# Editing a minibinder against a Nocardioides winged helix-turn-helix regulator

The target is a winged helix-turn-helix transcriptional regulator from Nocardioides, or possibly one domain of it.

Target sequence: MIKVQNISLDPDTRRAWKGQDEVALSRKEFDLVHALITRAGDIVTRDELMRDVWHTSFWTSSKTIDVHLGWVRRKLGDDSRRPHLITTIRGKGLRFEKSEPAA

Starting binder sequence: QEEEEEYEAKEVLRWFARNLRDIVREIVSGLKKHGKAKSYEEVEKIVKKFFRSEVEDYEFNNEKLKRLLKNLEKKLIYYVKKEYFKQ

A model of the two together, with the target as the first chain:
Amino acid sequence: MIKVQNISLDPDTRRAWKGQDEVALSRKEFDLVHALITRAGDIVTRDELMRDVWHTSFWTSSKTIDVHLGWVRRKLGDDSRRPHLITTIRGKGLRFEKSEPAA
Amino acid sequence: QEEEEEYEAKEVLRWFARNLRDIVREIVSGLKKHGKAKSYEEVEKIVKKFFRSEVEDYEFNNEKLKRLLKNLEKKLIYYVKKEYFKQ
């Protein structure tokens, strides 16, 4: 069980929760969140995500990653304009925040 | 529920259809940049694996969506091969 902020993931059962409420993530969405939350606080590059989630070292697709990120944000209640869970670090990658930013 | 899952399945296919040219370009560019020449069969296998991994978690219960799924896979494979082996 991995927990950061109010998001919990169980890699053995592939289940996810926001607080007490279970959230249904697709396989790619779970793998995306898992790759980020295990490295919470660190920037995970888009190349690393393509390798770890899409299992390819041949190309990087910002369109693929960004569409799945949008679906994840909607399911987790994260605001893409002012995110509290997953921040896009322009030109670098994505970061799962260890704590909510100040309001 | 089942309607939300069908909505998500439709959105994945719609996304692929809308971005097919760009996805093909990204795949071909990356395959060529990574150096080693790949056979016709190797390219097809790579593209199939990618496409199928993107859609395998969804149920396509609608016959129109099933046809779209098959057609998009064929188009993706066809255009990646065509562009990769061009020249």

All structures and binding effects described here are computed; none is measured.

## Step 1: K36V/E56S

K36V/E56S is predicted to match the reference, the best design so far, which remains the starting binder. Binder loop residue 36 has no steady contact as lysine or valine. On the second helix, E56S removes a salt bridge to target R27, while neighbouring binder D57 gains a backbone hydrogen bond to that arginine. The bridge appears dispensable here.

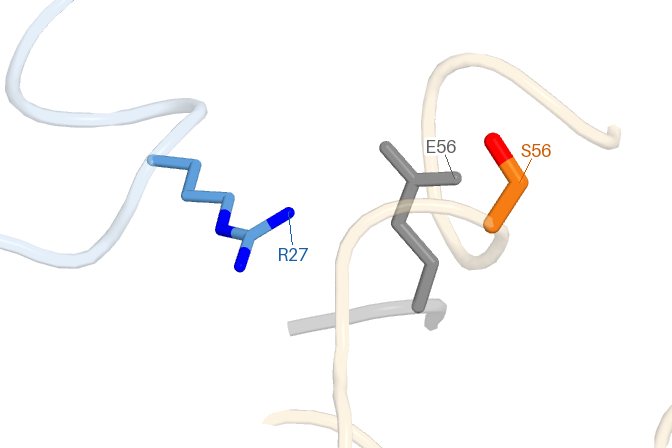
E56S beside target R27, with the old side chain gray, the new one orange and target residues blue. Dashes in these pictures mark polar contacts in a single prediction; the discussion ignores those that don't recur across predictions.

## Step 2: E8W/E26L

The predicted interface of E8W/E26L is far worse than that of the reference. Both edits remove first-helix glutamates: E8 forms a salt bridge with target K75, and E26 packs against target S61 and hydrogen-bonds to it. Neither replacement offers a carboxylate. The variant has no reliable placement on the target, so its new contacts are unknown.

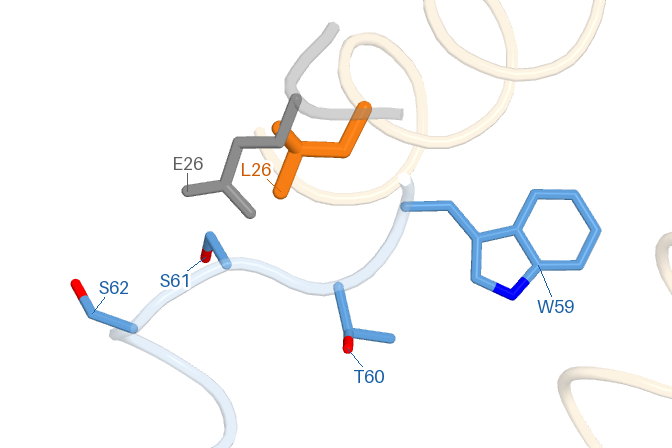
E26L near target W59, T60, S61 and S62.

## Step 3: E8K/E26L/S53L

The E8K/E26L/S53L variant is expected to bind far less tightly than the reference, again without a dependable pose. Lysine at binder position 8 would face the like charge of target K75, and leucine cannot reproduce the side-chain hydrogen bond from binder S53 to target K28. E26L is shared with step 2, making it a suspect, though it is not isolated.

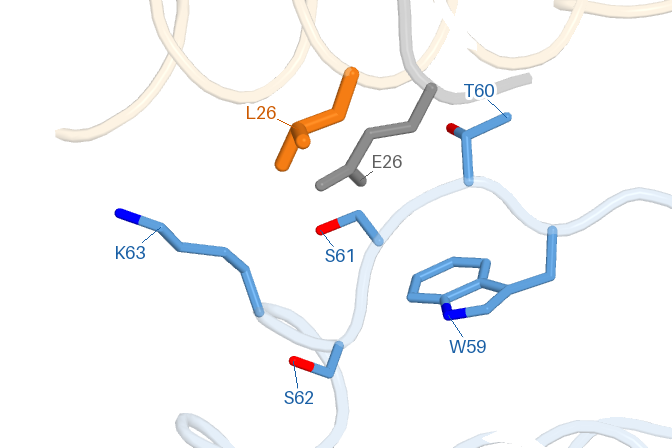
E26L alongside target residues W59 to K63.

## Step 4: V12T/E54K

V12T/E54K is predicted to underperform the reference by a wide margin, and its placement is uncertain. Binder V12 rests on target W71, where threonine would introduce a hydroxyl. Binder E54, on the second helix, hydrogen-bonds to target W54 and H68. Lysine cannot accept hydrogen bonds from their ring NH groups, a plausible cause of the loss.

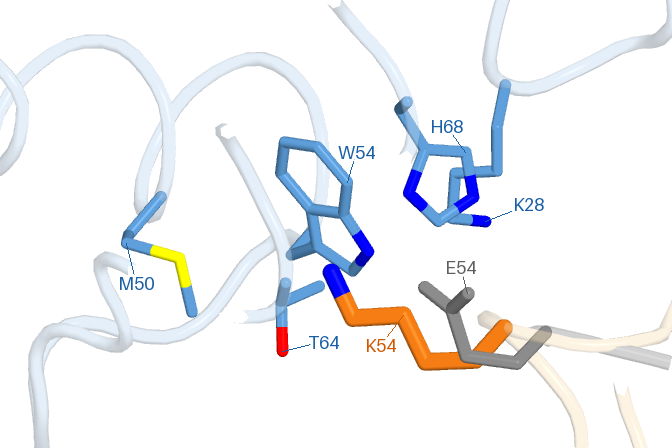
E54K near target K28, W54, T64 and H68, with the variant laid onto the earlier pose.

## Step 5: L31K/Y58R

The modelled interface of L31K/Y58R is worse than that of the reference. Binder L31 packs against target F58, while binder loop residue Y58 only grazes target S26 and W71. No clear pose emerges, but added positive charge may be unwelcome on a face already rich in lysine and arginine.

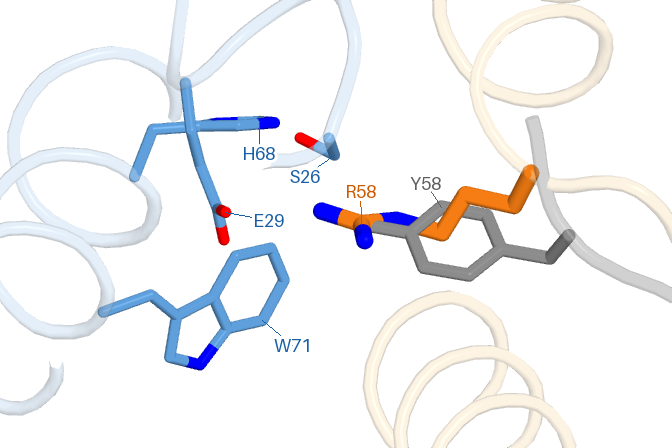
Y58R near target S26, E29, H68 and W71.

## Step 6: E26K/E54D/E56L

As modelled, E26K/E54D/E56L binds far less tightly than the reference, with no settled pose. The edits alter the binder's partners for target S61, W54, H68 and R27. Aspartate keeps the charge at position 54 but may be too short to reach. Since step 1 tolerates losing E56, the other edits are likelier causes.

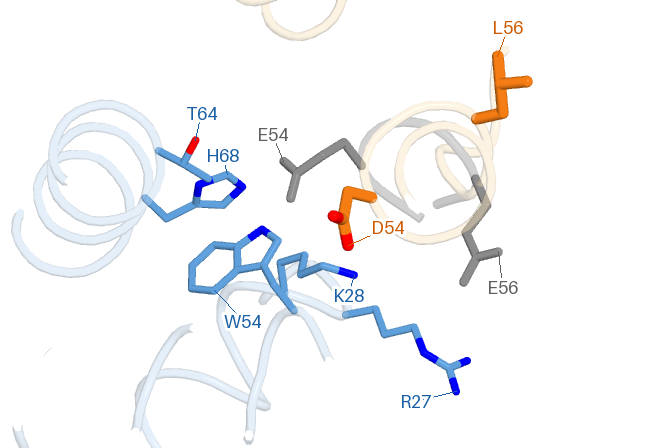
E54D and E56L near target R27, K28, W54 and H68, with the variant laid onto the earlier pose.

## Step 7: E8D/H34K

E8D/H34K is predicted to stand about level with the reference and is not kept. The shorter D8 loses the salt bridge to target K75. Binder K34 lies against target F58 as histidine does, presumably through its methylene groups. Neither the bridge nor the imidazole ring seems essential here.

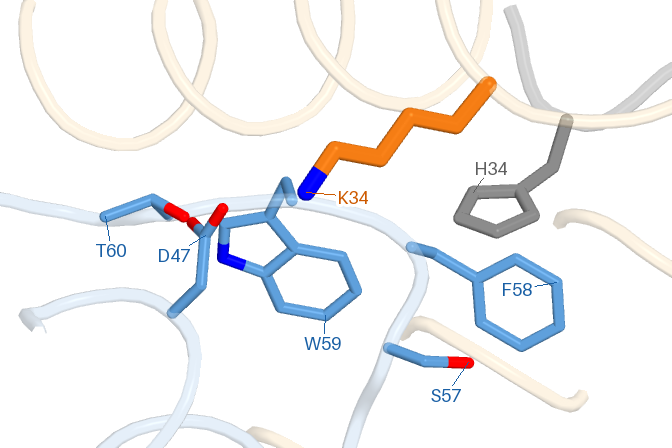
H34K near target S57, F58, W59 and T60.

## Step 8: D22E/S53D/D57S

The computed interface of D22E/S53D/D57S is about as good as that of the reference, which is retained. Binder E22 preserves the packing and salt bridge with target K63. D53 trades hydrogen bonds to target K28 for a salt bridge, while S57 packs against target R27 and K28 but loses the hydrogen bond to the R27 backbone. Gains and losses may cancel.

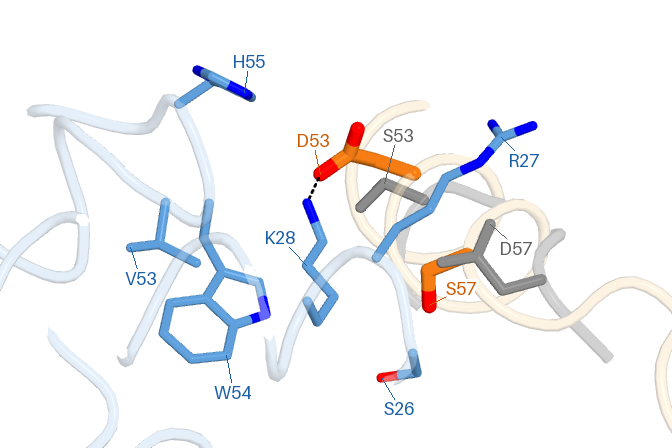
D57S and S53D near target S26, R27, K28 and W54.

## Step 9: W15F/G30S/H34K

The W15F/G30S/H34K variant is expected to bind less tightly than the reference and lacks a trustworthy pose. Binder W15 covers target T64 and V67, and G30 lightly brushes target F58 and W59. H34K is tolerated in step 7, so the smaller ring at 15 or crowding by serine at 30 is more suspect; this variant cannot separate them.

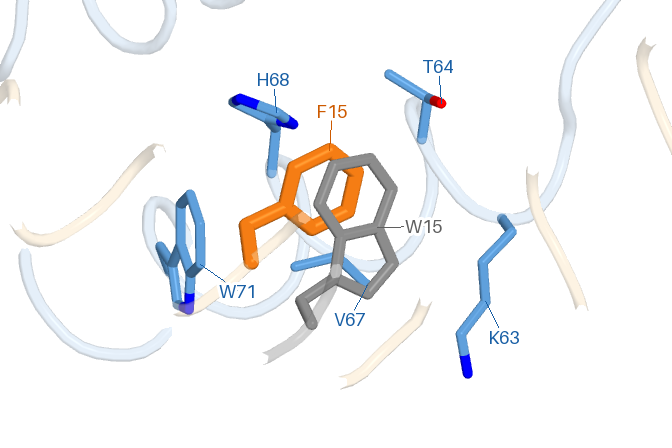
W15F near target K63, T64, V67, H68 and W71.

## Step 10: E26F/L31I/D57A

E26F/L31I/D57A is predicted to fall far below the reference, with no reliable placement. Phenylalanine cannot hydrogen-bond to target S61, nor can the alanine side chain bond to the backbone of target R27. Isoleucine reshapes the surface offered to target F58. Every variant lacking binder E26 so far fares very poorly, suggesting that this polar contact matters.

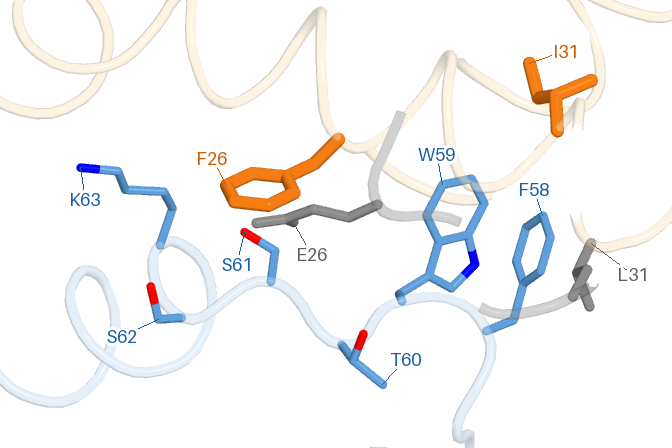
E26F and L31I alongside target residues F58 to K63.

## Step 11: F16Y/K48M/S53D

The predicted interface of F16Y/K48M/S53D is far better than that of the reference, and this variant becomes the new reference. Binder S53 hydrogen-bonds to target K28; D53 instead forms salt bridges with both R27 and K28, and its backbone bonds to R27. A carboxylate suits this basic pair. Binder Y16 newly grazes target H68, while position 48 has no steady contact before or after.

Elsewhere, binder E11 gains a salt bridge to target R74, binder L31 moves from target F58 to W59, and binder E8 comes near the like charge of target E29. S53D brings no net gain with its step 8 partners, so it cannot take sole credit.

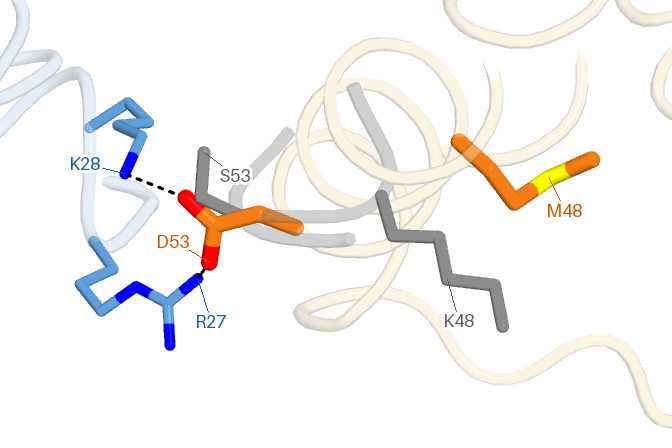
S53D and K48M, shown with target R27 and K28.

## Step 12: E8M/E11V/Y16A

As modelled, E8M/E11V/Y16A binds far less tightly than the reference. Binder M8 packs against target W71 and K75, and V11 against W71, but their salt bridges to target K75 and R74 disappear. A16 no longer reaches target H68. The added nonpolar contact apparently fails to repay the lost charge pairs, the lost ring, or both.

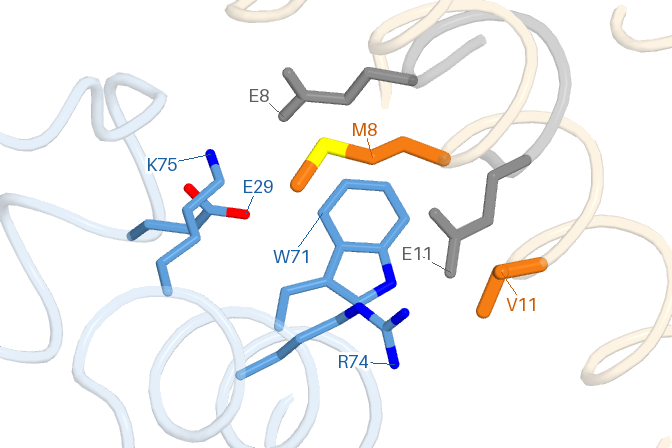
E8M and E11V near target E29, W71, R74 and K75.

## Step 13: E8D/L31V

E8D/L31V is predicted to underperform the reference. Binder D8 keeps the salt bridge to target K75 and avoids target E29, which looks harmless. Where L31 packs against target W59, the shorter V31 only skims F58 and W59, and binder D53 loses its backbone bond to target R27. Reduced packing at 31 is the likelier cause.

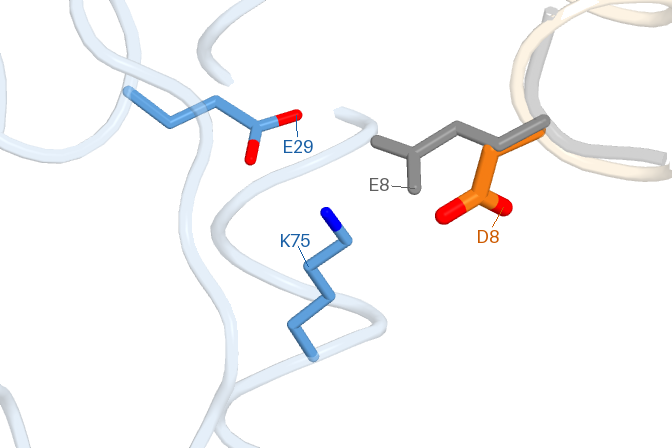
E8D near target E29 and K75.

## Step 14: E54S/E56W

The modelled interface of E54S/E56W is far worse than that of the reference, and no convincing pose is found. Serine is probably too short to bridge target W54 and H68 as binder E54 does. Tryptophan at 56 adds bulk beside target R27 while removing the charge that pairs with it.

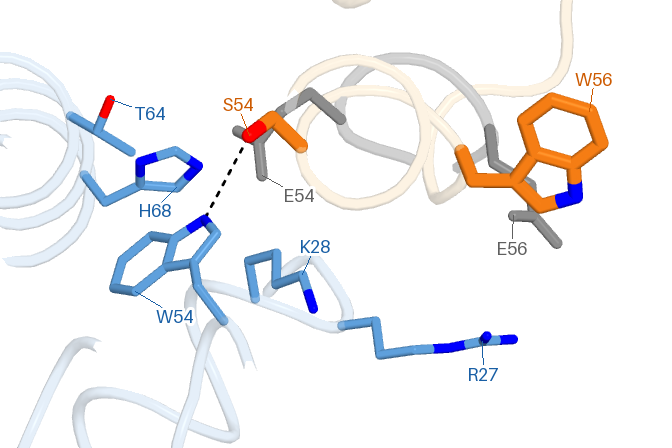
E54S and E56W near target R27, K28, W54 and H68.

## Step 15: F50L/E54H

The F50L/E54H variant is expected to bind far less tightly than the reference; its pose is unresolved. Binder F50 sits against target W54, W59 and T64, a largely aromatic patch that leucine would probably fill less well. Histidine at 54 can hydrogen-bond but lacks the charge and geometry of glutamate. Either edit could be responsible.

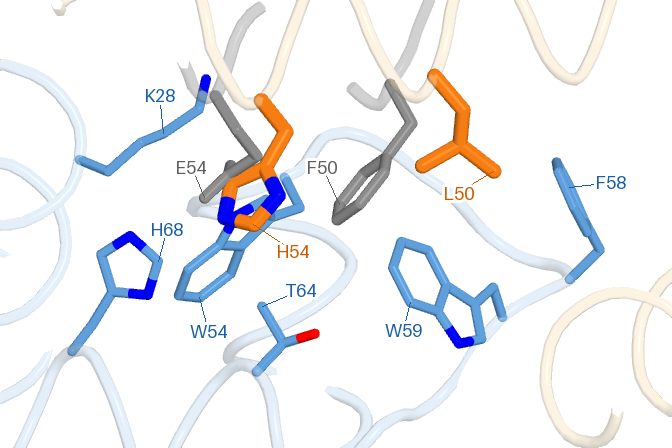
E54H and F50L near target W54, F58, W59, T64 and H68.

## Step 16: Y16D/K36Q/E54V

Y16D/K36Q/E54V is predicted to trail the reference by a wide margin. Binder V54 packs against target H68, but the hydrogen bonds to target W54 and H68 are gone. D16 loses the light contact with H68, while Q36 rests on target F58 as lysine does in the reference. Nonpolar contact at 54 seems a poor substitute for hydrogen bonding, although Y16D may also contribute.

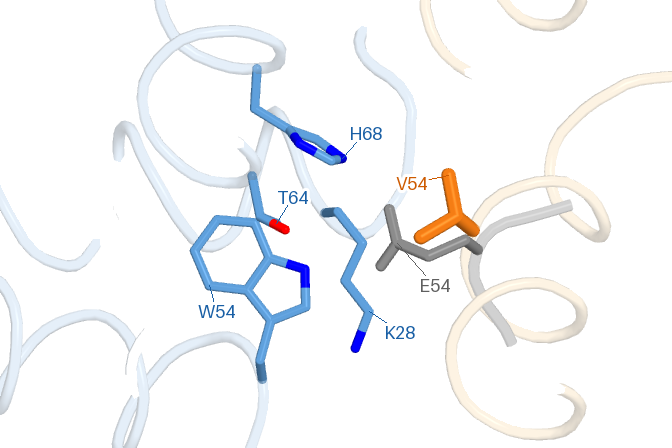
E54V near target K28, W54, T64 and H68.

## Step 17: I27R/Y58M

The computed interface of I27R/Y58M is far worse than that of the reference, and the binder shifts. Binder R27 still packs against target W59, as isoleucine does. M58 skims target T64, V67, H68 and W71, whereas tyrosine grazes target S26. Binder E4 and E8 now pair with target R74, and the E8–K75 and E11–R74 bridges break. A long, charged residue may fit poorly against W59, but the contacts do not settle the cause.

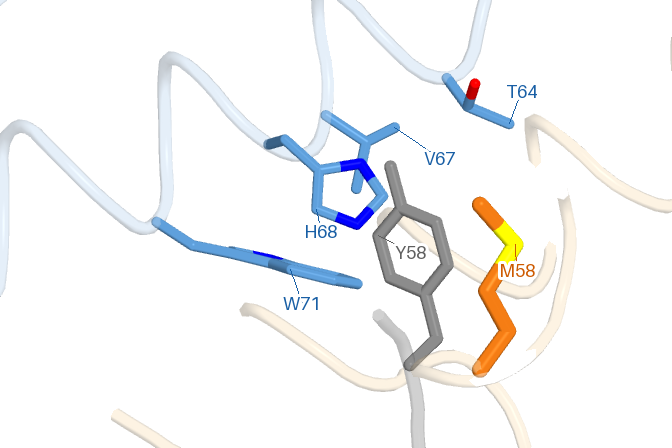
Y58M near target T64, V67, H68 and W71, with the old binder laid onto the new pose.

## Step 18: E8Y/W15F

As modelled, E8Y/W15F binds more tightly than the reference and replaces it. Binder Y8 packs against target W71 and K75, giving up the K75 salt bridge but ending the like-charge encounter with target E29. F15 keeps the contacts of tryptophan with target K63 and V67 and adds T64. Binder Y7 now packs against and hydrogen-bonds to target R74, while binder E11 leaves R74 for W71.

Closer aromatic packing along this target helix plausibly explains the gain, though neither edit is isolated. W15F also appears in step 9, so its effect may depend on its surroundings.

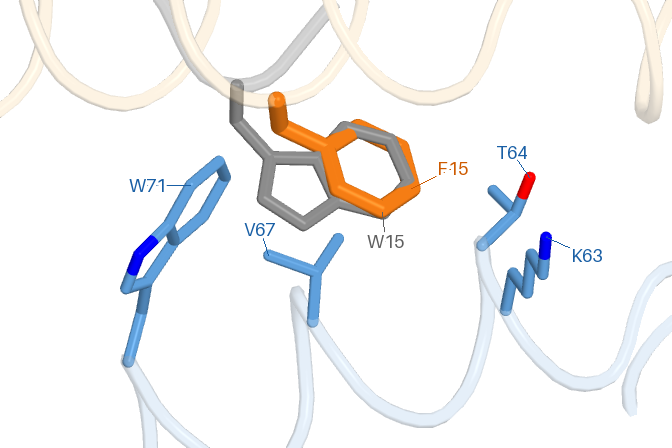
W15F near target K63, T64, V67 and W71.

## Step 19: E11F/K36R

E11F/K36R is predicted to underperform the reference heavily and is dropped. Binder F11 keeps the contact of glutamate with target W71 and adds V67, while F15 loses target T64. R36 lies on target F58 much as lysine does. The new ring may crowd F15, or the added positive charge may be costly; these modest contact changes do not explain so large a drop.

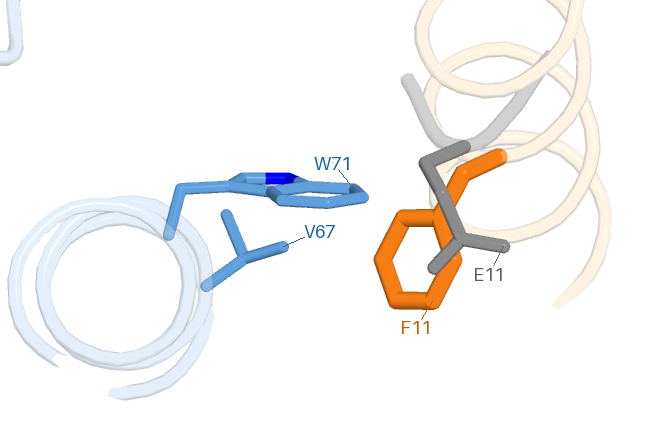
E11F near target V67 and W71.

## Final design

The best design comes from step 18 and carries E8Y/W15F/F16Y/K48M/S53D. It is predicted to bind far better than the starting binder, with a confidently modelled interface.

Final binder sequence: QEEEEEYYAKEVLRFYARNLRDIVREIVSGLKKHGKAKSYEEVEKIVMKFFRDEVEDYEFNNEKLKRLLKNLEKKLIYYVKKEYFKQ

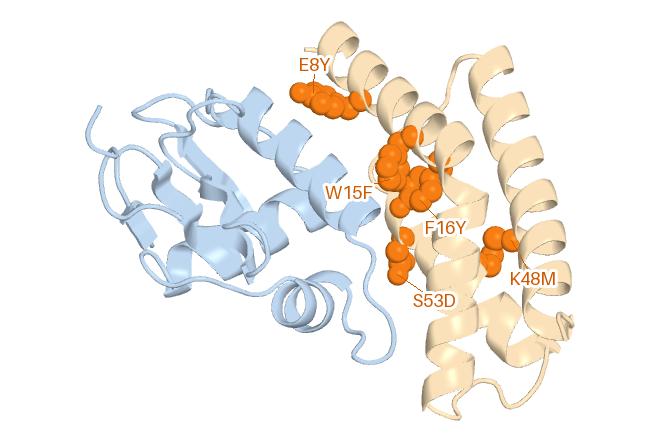
The final complex, with the target pale blue, the binder pale orange and side chains that differ from the start as orange spheres.

## What the predictions favor

Along the target helix spanning K63 to K75, the predictions favor aromatic residues at binder positions 7, 8 and 15, with V12 against target W71. Binder N19 and an acid at 22, either aspartate or glutamate, engage target K63. Target F58 and W59 are covered by nonpolar binder residues I27, L31 and I46, with F50 against neighbouring target W54. Target R27 and K28 suit an acidic patch at binder positions 53, 56 and 57, although 56 and 57 each tolerate serine in an early variant.

Binder E26, bonded to target S61, and E54, bonded to target W54 and H68, appear least replaceable: every variant that changes either is predicted to be far worse. Positions 34 and 36 seem more permissive.

The predictions disfavor replacing those glutamates, shrinking the side chains at 16, 31 or 50, placing positive charge at 27 or 31, and swapping E11 for a nonpolar residue. Because every step combines edits, these preferences are inferences from the series as a whole.